Q: The target is a DUF6883 domain-containing protein from Gammaproteobacteria: MVANAGKTAGKAESSIPDKLSGPTENWKKYTHAETVAQTSATGRLVNADKAVIDPSKITSYALNPEHPKGGDKARVFQSALGYNQSNAADLIAKVQAGAKTSPVKMGSSDKFGQRMTIDMTITGPNGKTAIVRTGWIYDVGSTTPRLTTIYVNK

The starting nanobody, numbered sequentially along its chain, is: QVQLQESGGGLVQAGGSLRLSCAASGTTSKIDRMGWYRQAPGKERELVAGIYSSGVTNYADSVKGRFTISRDNAKNTVYLQMNSLKPEDTAVYYCAVEVLRGGPYFAEYPYWGQGTQVTVSS

Modelled complex:
């Protein structure tokens, strides 16, 4: 500070403090445990912007009325919200957005990872509104959540 | 019942490469997600990488840029290309698969392989 430390390369940093508060600092990357702890503490899904959603789980399963095991989910999505395979992109986009903004409920933790649920209020293409329950996991060793289930919560 | 056959493990010098394979058989259900986990002595098992039949992937931060997961859907086989190996990558590597099931949930990782040892010497 006084003469010695004050000559650091950080002079430019102090001249534009708000613009230089981002990734130019010594960022600490979160571990899996820290990510889980932060999600629990804030009630918000950490790294929601990087969440992994396989679109085929929505198009080929959750919205597929002919799927021998998922067809009941698809029928409820159609009746409650007007979703089907032809407009699945709208549902995917709303789930992505809701993951960033909706409260997280922490679920079970086991050798596979930390499970969570997020209930999202969605207005569908038919103009009706329902609660959509989404399930998520941070796989053990991972900091990026992935979607594990989706259905209309009646 | 799903049978998983892992191969490709072994001893390699730091900086080297290995390619793991895991072939799944014994089921008529669609194998939705395949993946690799690893467990070093005294540590918890951790995800390395996962891949859906659609091609969507996810990686542990510690292996991004060095490891690549891929799969051959016709053969129900998943691969892990491991480059720039470090001693910290030493572990038993386990194949895991999710098979689509009914009900309110997607598949989970219900099936594990026996594991293959990867040892990276310094």
């Amino acid at each position: 500070m006084v003469a010695n430390a004050g000559k650091t390369a950080g002079k430019a940093e102090s001249s534009i403090p708000d613009k230089l508060s981002g990734p130019t600092e010594n960022w600490k990357k979160y571990t899996h445990a820290e990510t889980v702890a932060q999600t629990s503490a804030t009630g918000r899904l950490v790294n929601a912007d990087k969440a992994v959603i396989d679109p085929s789980k929505i198009t080929s399963y959750a919205l597929n009325p002919e799927h021998p095991k998922g067809g009941d989910k698809a029928r409820v999505f159609q009746s409650a919200l007007g979703y089907n395979q032809s407009n699945a992109a709208d549902l995917i986009a709303k789930v992505q957005a809701g993951a960033k903004t909706s409260p997280v409920k922490m679920g079970s933790s086991d050798k596979f990872g930390q499970r969570m649920t997020i209930d999202m209020t969605i207005t569908g293409p038919n103009g009706k509104t329902a609660i959509v329950r989404t399930g998520w996991i941070y796989d053990v060793g991972s900091t990026t959540p992935r979607l594990t289930t989706i259905y209309v919560n009646k | 019942q799903v049978q998983l056959q892992e191969s490709g493990g072994g001893l390699v010098q730091a900086g080297g490469s290995l390619r793991l394979s895991c072939a799944a058989s014994g089921t008529t259900s669609k194998i939705d997600r395949m993946g690799w986990y690893r467990q070093a002595p005294g540590k918890e098992r951790e995800l390395v990488a996962g891949i859906y039949s659609s091609g969507v992937t996810n990686y542990a931060d510690s292996v991004k840029g060095r490891f690549t997961i891929s799969r051959d859907n016709a053969k129900n086989t998943v691969y892990l290309q491991m480059n720039s190996l470090k001693p910290e990558d030493t572990a038993v590597y386990y194949c895991a698969v999710e098979v689509l099931r009914g009900g309110p949930y997607f598949a989970e990782y219900p099936y594990w392989g026996q594991g293959t040892q990867v040892t990276v010497s310094s």

A: All structures and binding effects here are predicted by computation rather than measured in a laboratory.

Q: The binder's Pro110, in CDR3, has no consistent contact with the target. Is the P110S variant worse at binding than the parent sequence?

A: No, it is predicted to be about equivalent, and the parent stays. Ser110 rests against the target's Phe112, and the binder's Phe106 gains contact with the target's Lys73, but these additions bring no clear benefit.

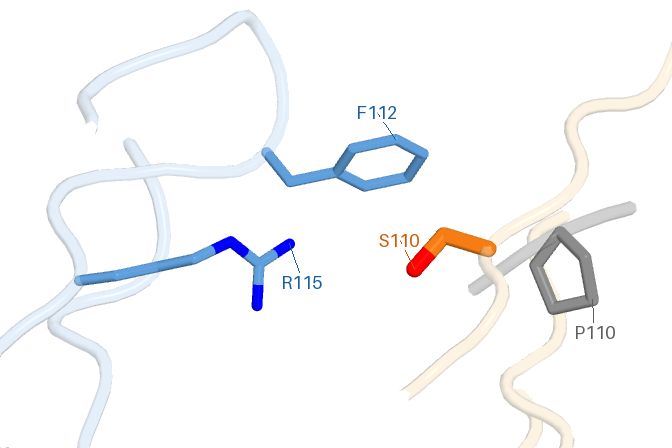
P110S near the target's Phe112 and Arg115, with the old side chain in gray, the new one in orange and target residues in blue. These views use one predicted model apiece and draw its polar contacts as dashes; the text goes by what most predictions agree on, which may be fewer bonds.

Q: In CDR1, Asp32 forms a salt bridge with the target's Lys57, while Arg33 forms one with the target's Asp139. Each also lies near a like charge on the target, Asp54 and Arg146 respectively. How does D32S+R33Y affect recognition?

A: Predicted recognition suffers greatly, and the variant is dropped. The binder has no reliable placement on the target. Losing the salt bridges plausibly outweighs any relief from repulsion, though the two mutations cannot be judged separately here.

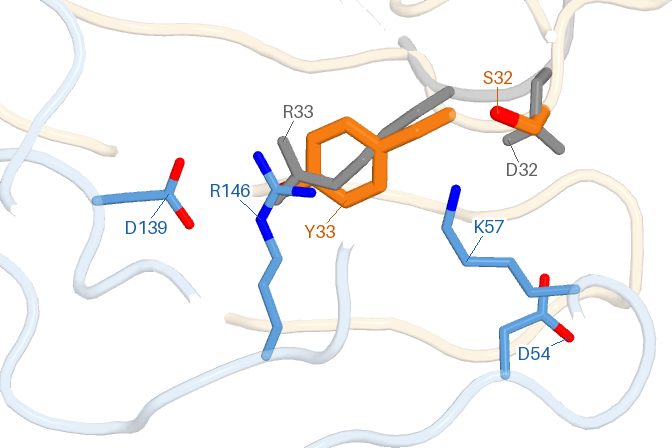
D32S+R33Y with the target's Asp54, Lys57, Asp139 and Arg146.

Q: D32N+R33Y replaces the same charged pair, which bridges to the target's Lys57 and Asp139. Is it harmful or helpful to the complex?

A: Very harmful in the prediction, so the parent stays. The binding mode is again uncertain. Asparagine keeps roughly the shape of aspartate without its charge, and that is evidently not enough alongside Tyr33.

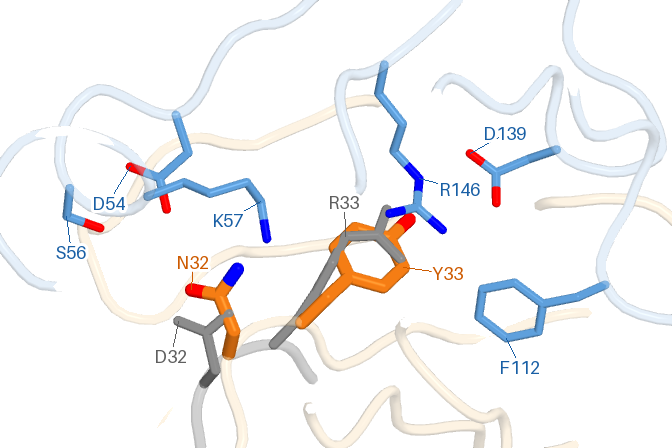
D32N+R33Y with target residues including Asp54, Lys57, Asp139 and Arg146.

Q: Besides Arg33 and its bridge to the target's Asp139, the binder has Tyr52 in CDR2, which lies against the target's Asp54 and hydrogen-bonds to its Arg146. Does R33Y+Y52D strengthen the binder's hold?

A: No, predicted binding gets much weaker, and the variant is set aside. No dependable arrangement emerges. The mutations remove a positive charge and add a negative one near the target's Asp54 and Asp139, which may be repulsive.

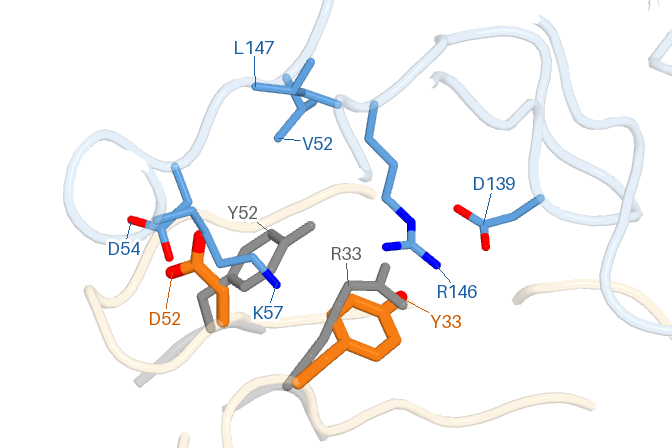
R33Y+Y52D laid onto the parent's pose, with target residues including Asp54, Asp139 and Arg146.

Q: Val56 in CDR2 touches the target's Asp54. In CDR3, the Gly103 backbone hydrogen-bonds to the target's Tyr61, and Tyr109 leans on its Phe112. Would you expect V56I+G103T+Y109F to loosen the hold?

A: Yes, the modelled hold loosens sharply, and the parent is retained. The complex is too uncertain to read contacts from. V56I and Y109F are conservative, whereas threonine restricts backbone angles that glycine allows, so G103T is a reasonable suspect, though nothing isolates it.

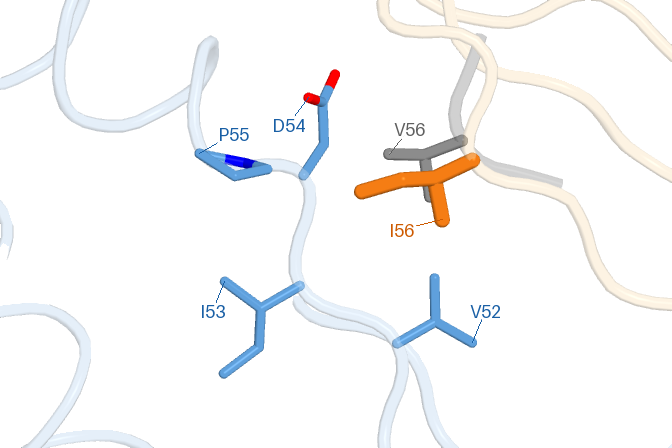
V56I beside the target's Val52, Ile53, Asp54 and Pro55.

Q: Leu100 in CDR3 only grazes the target's Lys57, His67 and Lys69. Should L100A be considered a gain-of-binding variant?

A: No, predicted binding is about neutral, so leucine stays. Ala100 just brushes the target's Tyr61. The larger side chain seems to contribute little in this parent.

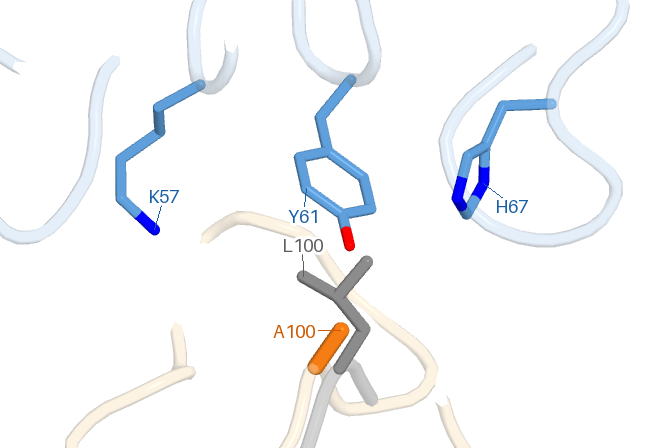
L100A with the target's Lys57, Tyr61 and His67.

Q: Ser29 in CDR1 lightly touches the target's Lys69, and Glu98 in CDR3 forms a salt bridge with Arg146 on a target strand. Is S29M+E98D worse at binding than the parent sequence?

A: Yes, it is predicted to be worse and is not kept. Neither new residue holds a lasting contact. The binder's Glu46 picks up the target's Val140, while its Phe106 leaves the target's Thr149. Aspartate is one carbon shorter than glutamate and probably cannot reach the arginine, although S29M may share the blame.

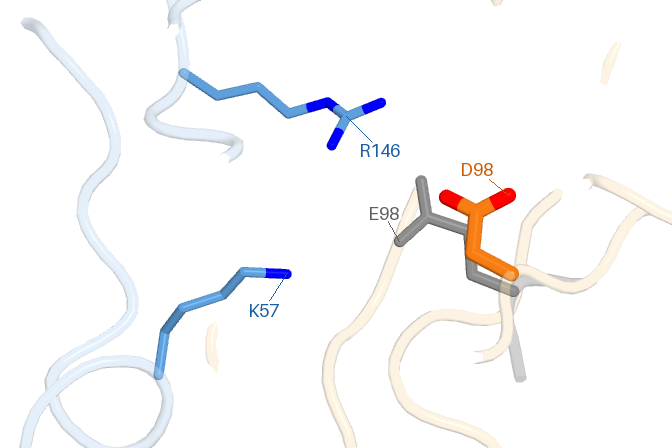
E98D with the target's Lys57 and Arg146.

Q: I wonder how D32T alone affects recognition, given that the binder's Asp32 pairs with the target's Lys57 and sits close to its Asp54.

A: Recognition is predicted to suffer badly, so Asp32 remains. The binder finds no convincing position even with Arg33 intact. This suggests that the attraction to the lysine matters more than the repulsion from the nearby aspartate.

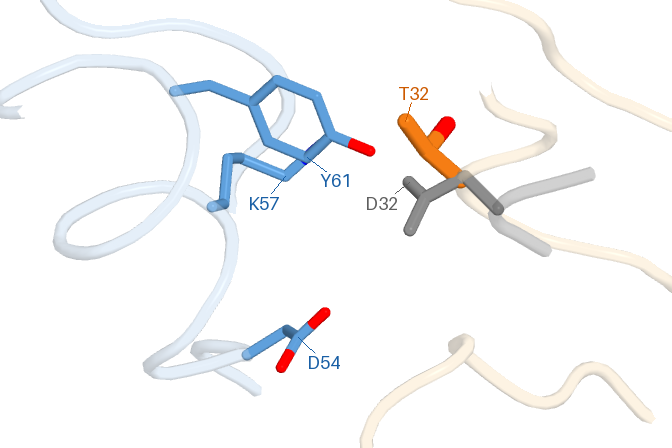
D32T with the target's Asp54, Lys57 and Tyr61.

Q: In CDR3, the Arg101 backbone hydrogen-bonds to the target's Tyr61, and Ala107 makes glancing contact with its Lys57. Is R101K+A107D harmful or helpful to the complex?

A: Helpful, according to the prediction, and it becomes the parent sequence. Lys101 only skims the target's Lys69, but Asp107 now lies against the target's Tyr61 and hydrogen-bonds to it. The binder's Glu108 also gains a salt bridge with the target's Lys57. A carboxylate plausibly suits this lysine-rich helical surface, though the two mutations share the result.

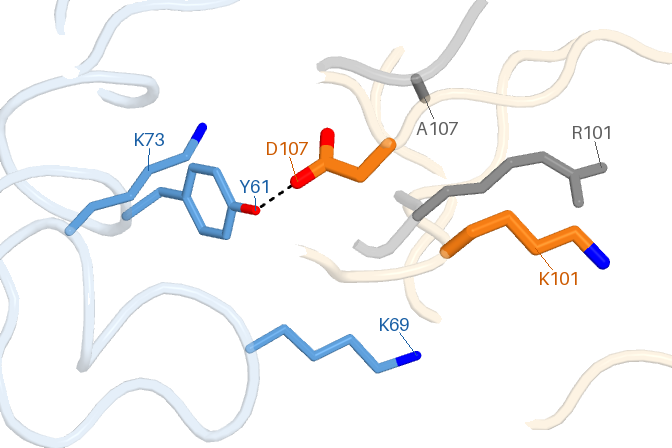
R101K+A107D, with the old binder laid onto the new pose, near the target's Tyr61, Lys69 and Lys73.

Q: In this parent, Tyr105 in CDR3 rests on Tyr151 of a target strand. Does Y105G strengthen how the binder holds on?

A: Yes, it greatly strengthens predicted binding and is carried forward. Gly105 has only faint contact with the target's Lys73, Thr149 and Tyr151, while the binder's Tyr52 gains a hydrogen bond to the backbone of the target's Leu147. These contacts hardly explain so large a gain. Removing the ring may relieve crowding, or glycine may let the loop bend more favorably.

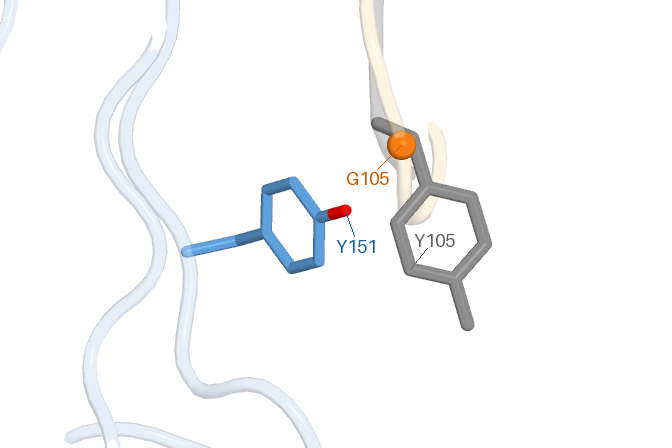
Y105G beside the target's Tyr151.

Q: Now Lys30 in CDR1 has no regular partner, while in CDR3 Lys101 skims the target's Lys69 and Pro110 lies on its Phe112. Would you expect K30T+K101R+P110S to loosen the hold?

A: No, it is expected to tighten it, and this is the new parent. Ser110 keeps the Phe112 contact and hydrogen-bonds to the target's Arg115, which proline's side chain cannot do. Thr30 brushes the target's His67 and Lys69, and the restored Arg101 brushes its Tyr61 and Lys69. The binder's Arg45 and Asp107 also gain contacts with the target's Val140 and Thr149, respectively.

P110S alone was neutral earlier, so either its value depends on the altered CDR3 or the other mutations contribute. K30T, for instance, removes a positive charge near a target lysine.

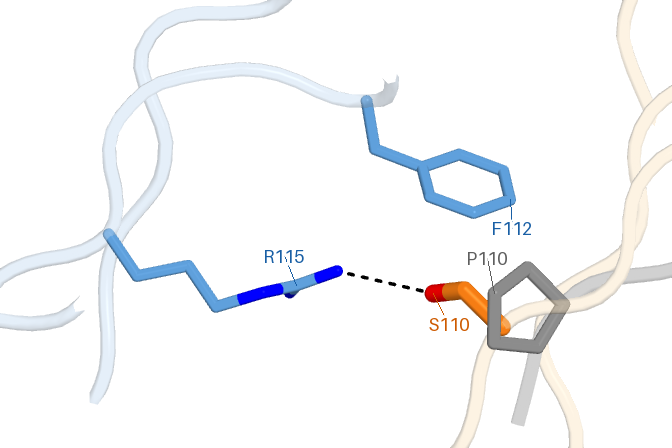
P110S with the target's Phe112 and Arg115.

Q: The binder's Asp32 still bridges to the target's Lys57, close to its Asp54. Should D32Q be considered a gain-of-binding variant?

A: No, it loses a great deal of predicted binding and is discarded. Gln32 scarcely reaches Lys57, and added packing between the binder's Asp107 and the target's Tyr61 does not compensate. A longer, neutral amide appears to be no substitute for the charge.

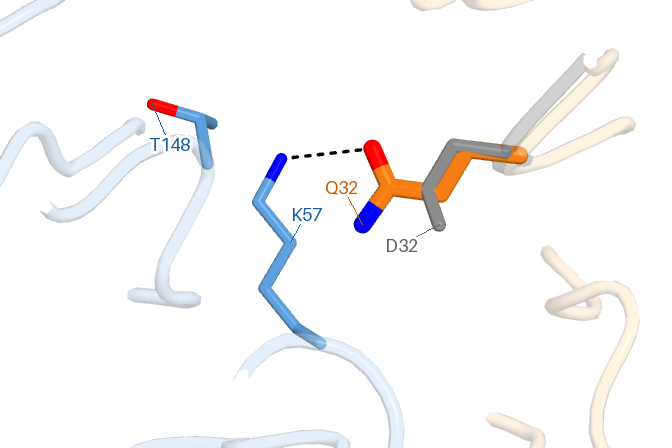
D32Q with the target's Lys57 and Thr148.

Q: In CDR3, Pro104 sits against Asp72 on a target helix, and the Gly105 backbone hydrogen-bonds to the neighboring Lys73. Is P104M+G105M worse at binding than the parent sequence?

A: Yes, far worse in the prediction, so the parent stands. Met104 makes only light contacts, and Met105 lies on the target's Tyr151 instead of bonding to Lys73. The binder's Asp107 gains some packing, but its Gly103 and Ser110 lose their hydrogen bonds to the target's Lys73 and Arg115. The proline and glycine probably shape a turn that methionines disrupt. Bulk at position 105 looks unfavorable, as with tyrosine, though Met104 may also be responsible.

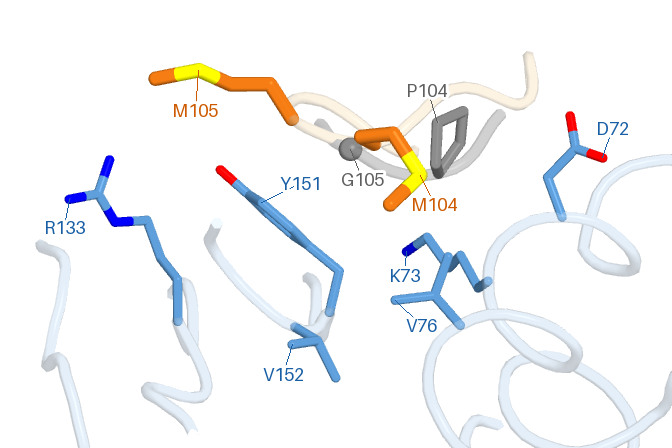
P104M+G105M with target residues including Asp72, Lys73, Val76 and Tyr151.

Q: Glu108 in CDR3 forms a salt bridge with the target's Arg115 and touches its Thr148, while Ser110 hydrogen-bonds to that arginine and contacts the target's Phe112. What does E108L+S110P do to recognition?

A: Modelled recognition suffers severely, and the variant is not adopted. Leu108 and Pro110 keep the packing, but neither bonds to Arg115. The binder's Glu98 gains contact with Phe112, while its Gly103, Gly105 and Asp107 lose hydrogen bonds to the target's Lys73 and Tyr61. Depriving the arginine of its polar partners likely unsettles the wider loop.

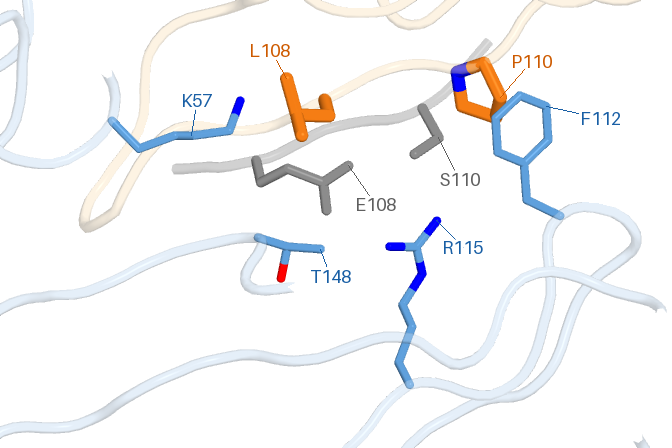
E108L+S110P with the target's Lys57, Phe112, Arg115 and Thr148.

Q: Is D32S on its own, replacing the binder aspartate that pairs with the target's Lys57, harmful or helpful to the complex?

A: It is predicted to be very harmful, and Asp32 is kept. Ser32 hardly meets Lys57, which pairs with the binder's Glu108 instead. The binder's Arg45, Gly103 and Asp107 lose contacts with the target's Val140, Lys73 and Thr149, respectively. Serine, threonine and glutamine all fare poorly as single mutations here, pointing to the missing negative charge as the common cause.

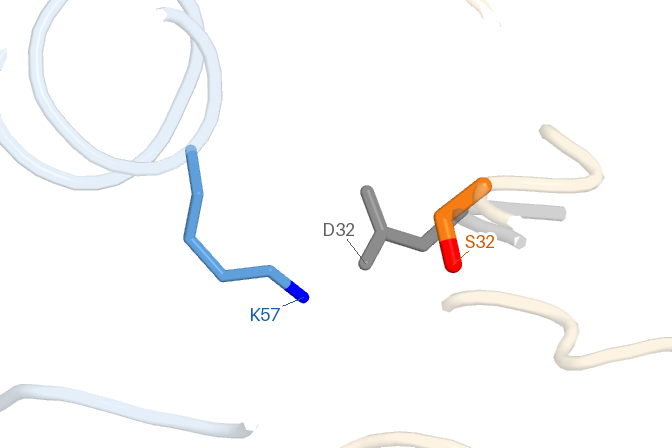
D32S beside the target's Lys57.

Q: Which design is best overall?

A: The current parent, which carries K30T+Y105G+A107D+P110S relative to the start and is predicted to bind far better, with a confidently modelled interface: QVQLQESGGGLVQAGGSLRLSCAASGTTSTIDRMGWYRQAPGKERELVAGIYSSGVTNYADSVKGRFTISRDNAKNTVYLQMNSLKPEDTAVYYCAVEVLRGGPGFDEYSYWGQGTQVTVSS

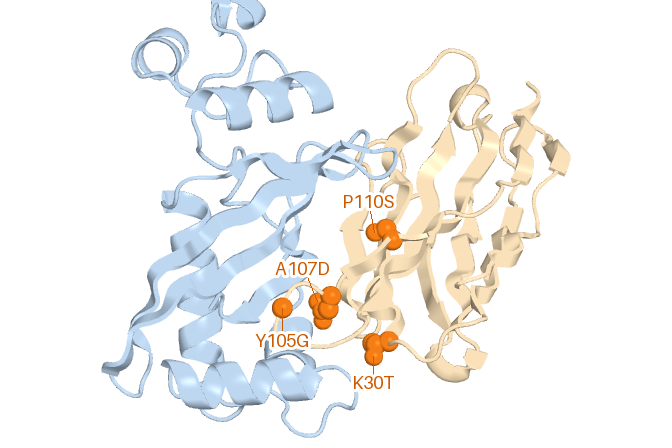
The final complex, with the target in pale blue, the binder in pale orange and side chains that differ from the start as orange spheres.

Q: What does this target want from a binder?

A: The predictions favor complementary charges. The best supported is Asp32 facing the target's Lys57. Arg33, Glu98 and Glu108 pair with the target's Asp139, Arg146 and Arg115, and variants replacing them fare worse, though always with another mutation present.

In CDR3, they favor glycine at 105, within a Gly103-Pro104-Gly105 turn whose backbone bonds to the target's Lys73. Asp107 supplies a carboxylate for the target's Tyr61, Lys73 and Thr149, Ser110 offers a hydroxyl to its Arg115, and Phe106 lays a ring on its Thr149 and Tyr151.

Around these, CDR2's Tyr52, Ser54 and Val56 meet the target's Asp54. Framework Tyr37, Arg45 and Leu47 cover the target's Asp139 and Val140, and the binder's Trp112 lies on the target's Phe112, although these framework positions are untested.

The predictions argue against neutralizing Asp32, and more tentatively against shortening Glu98, filling the CDR3 turn with bulky side chains, or placing only nonpolar residues opposite the target's Arg115.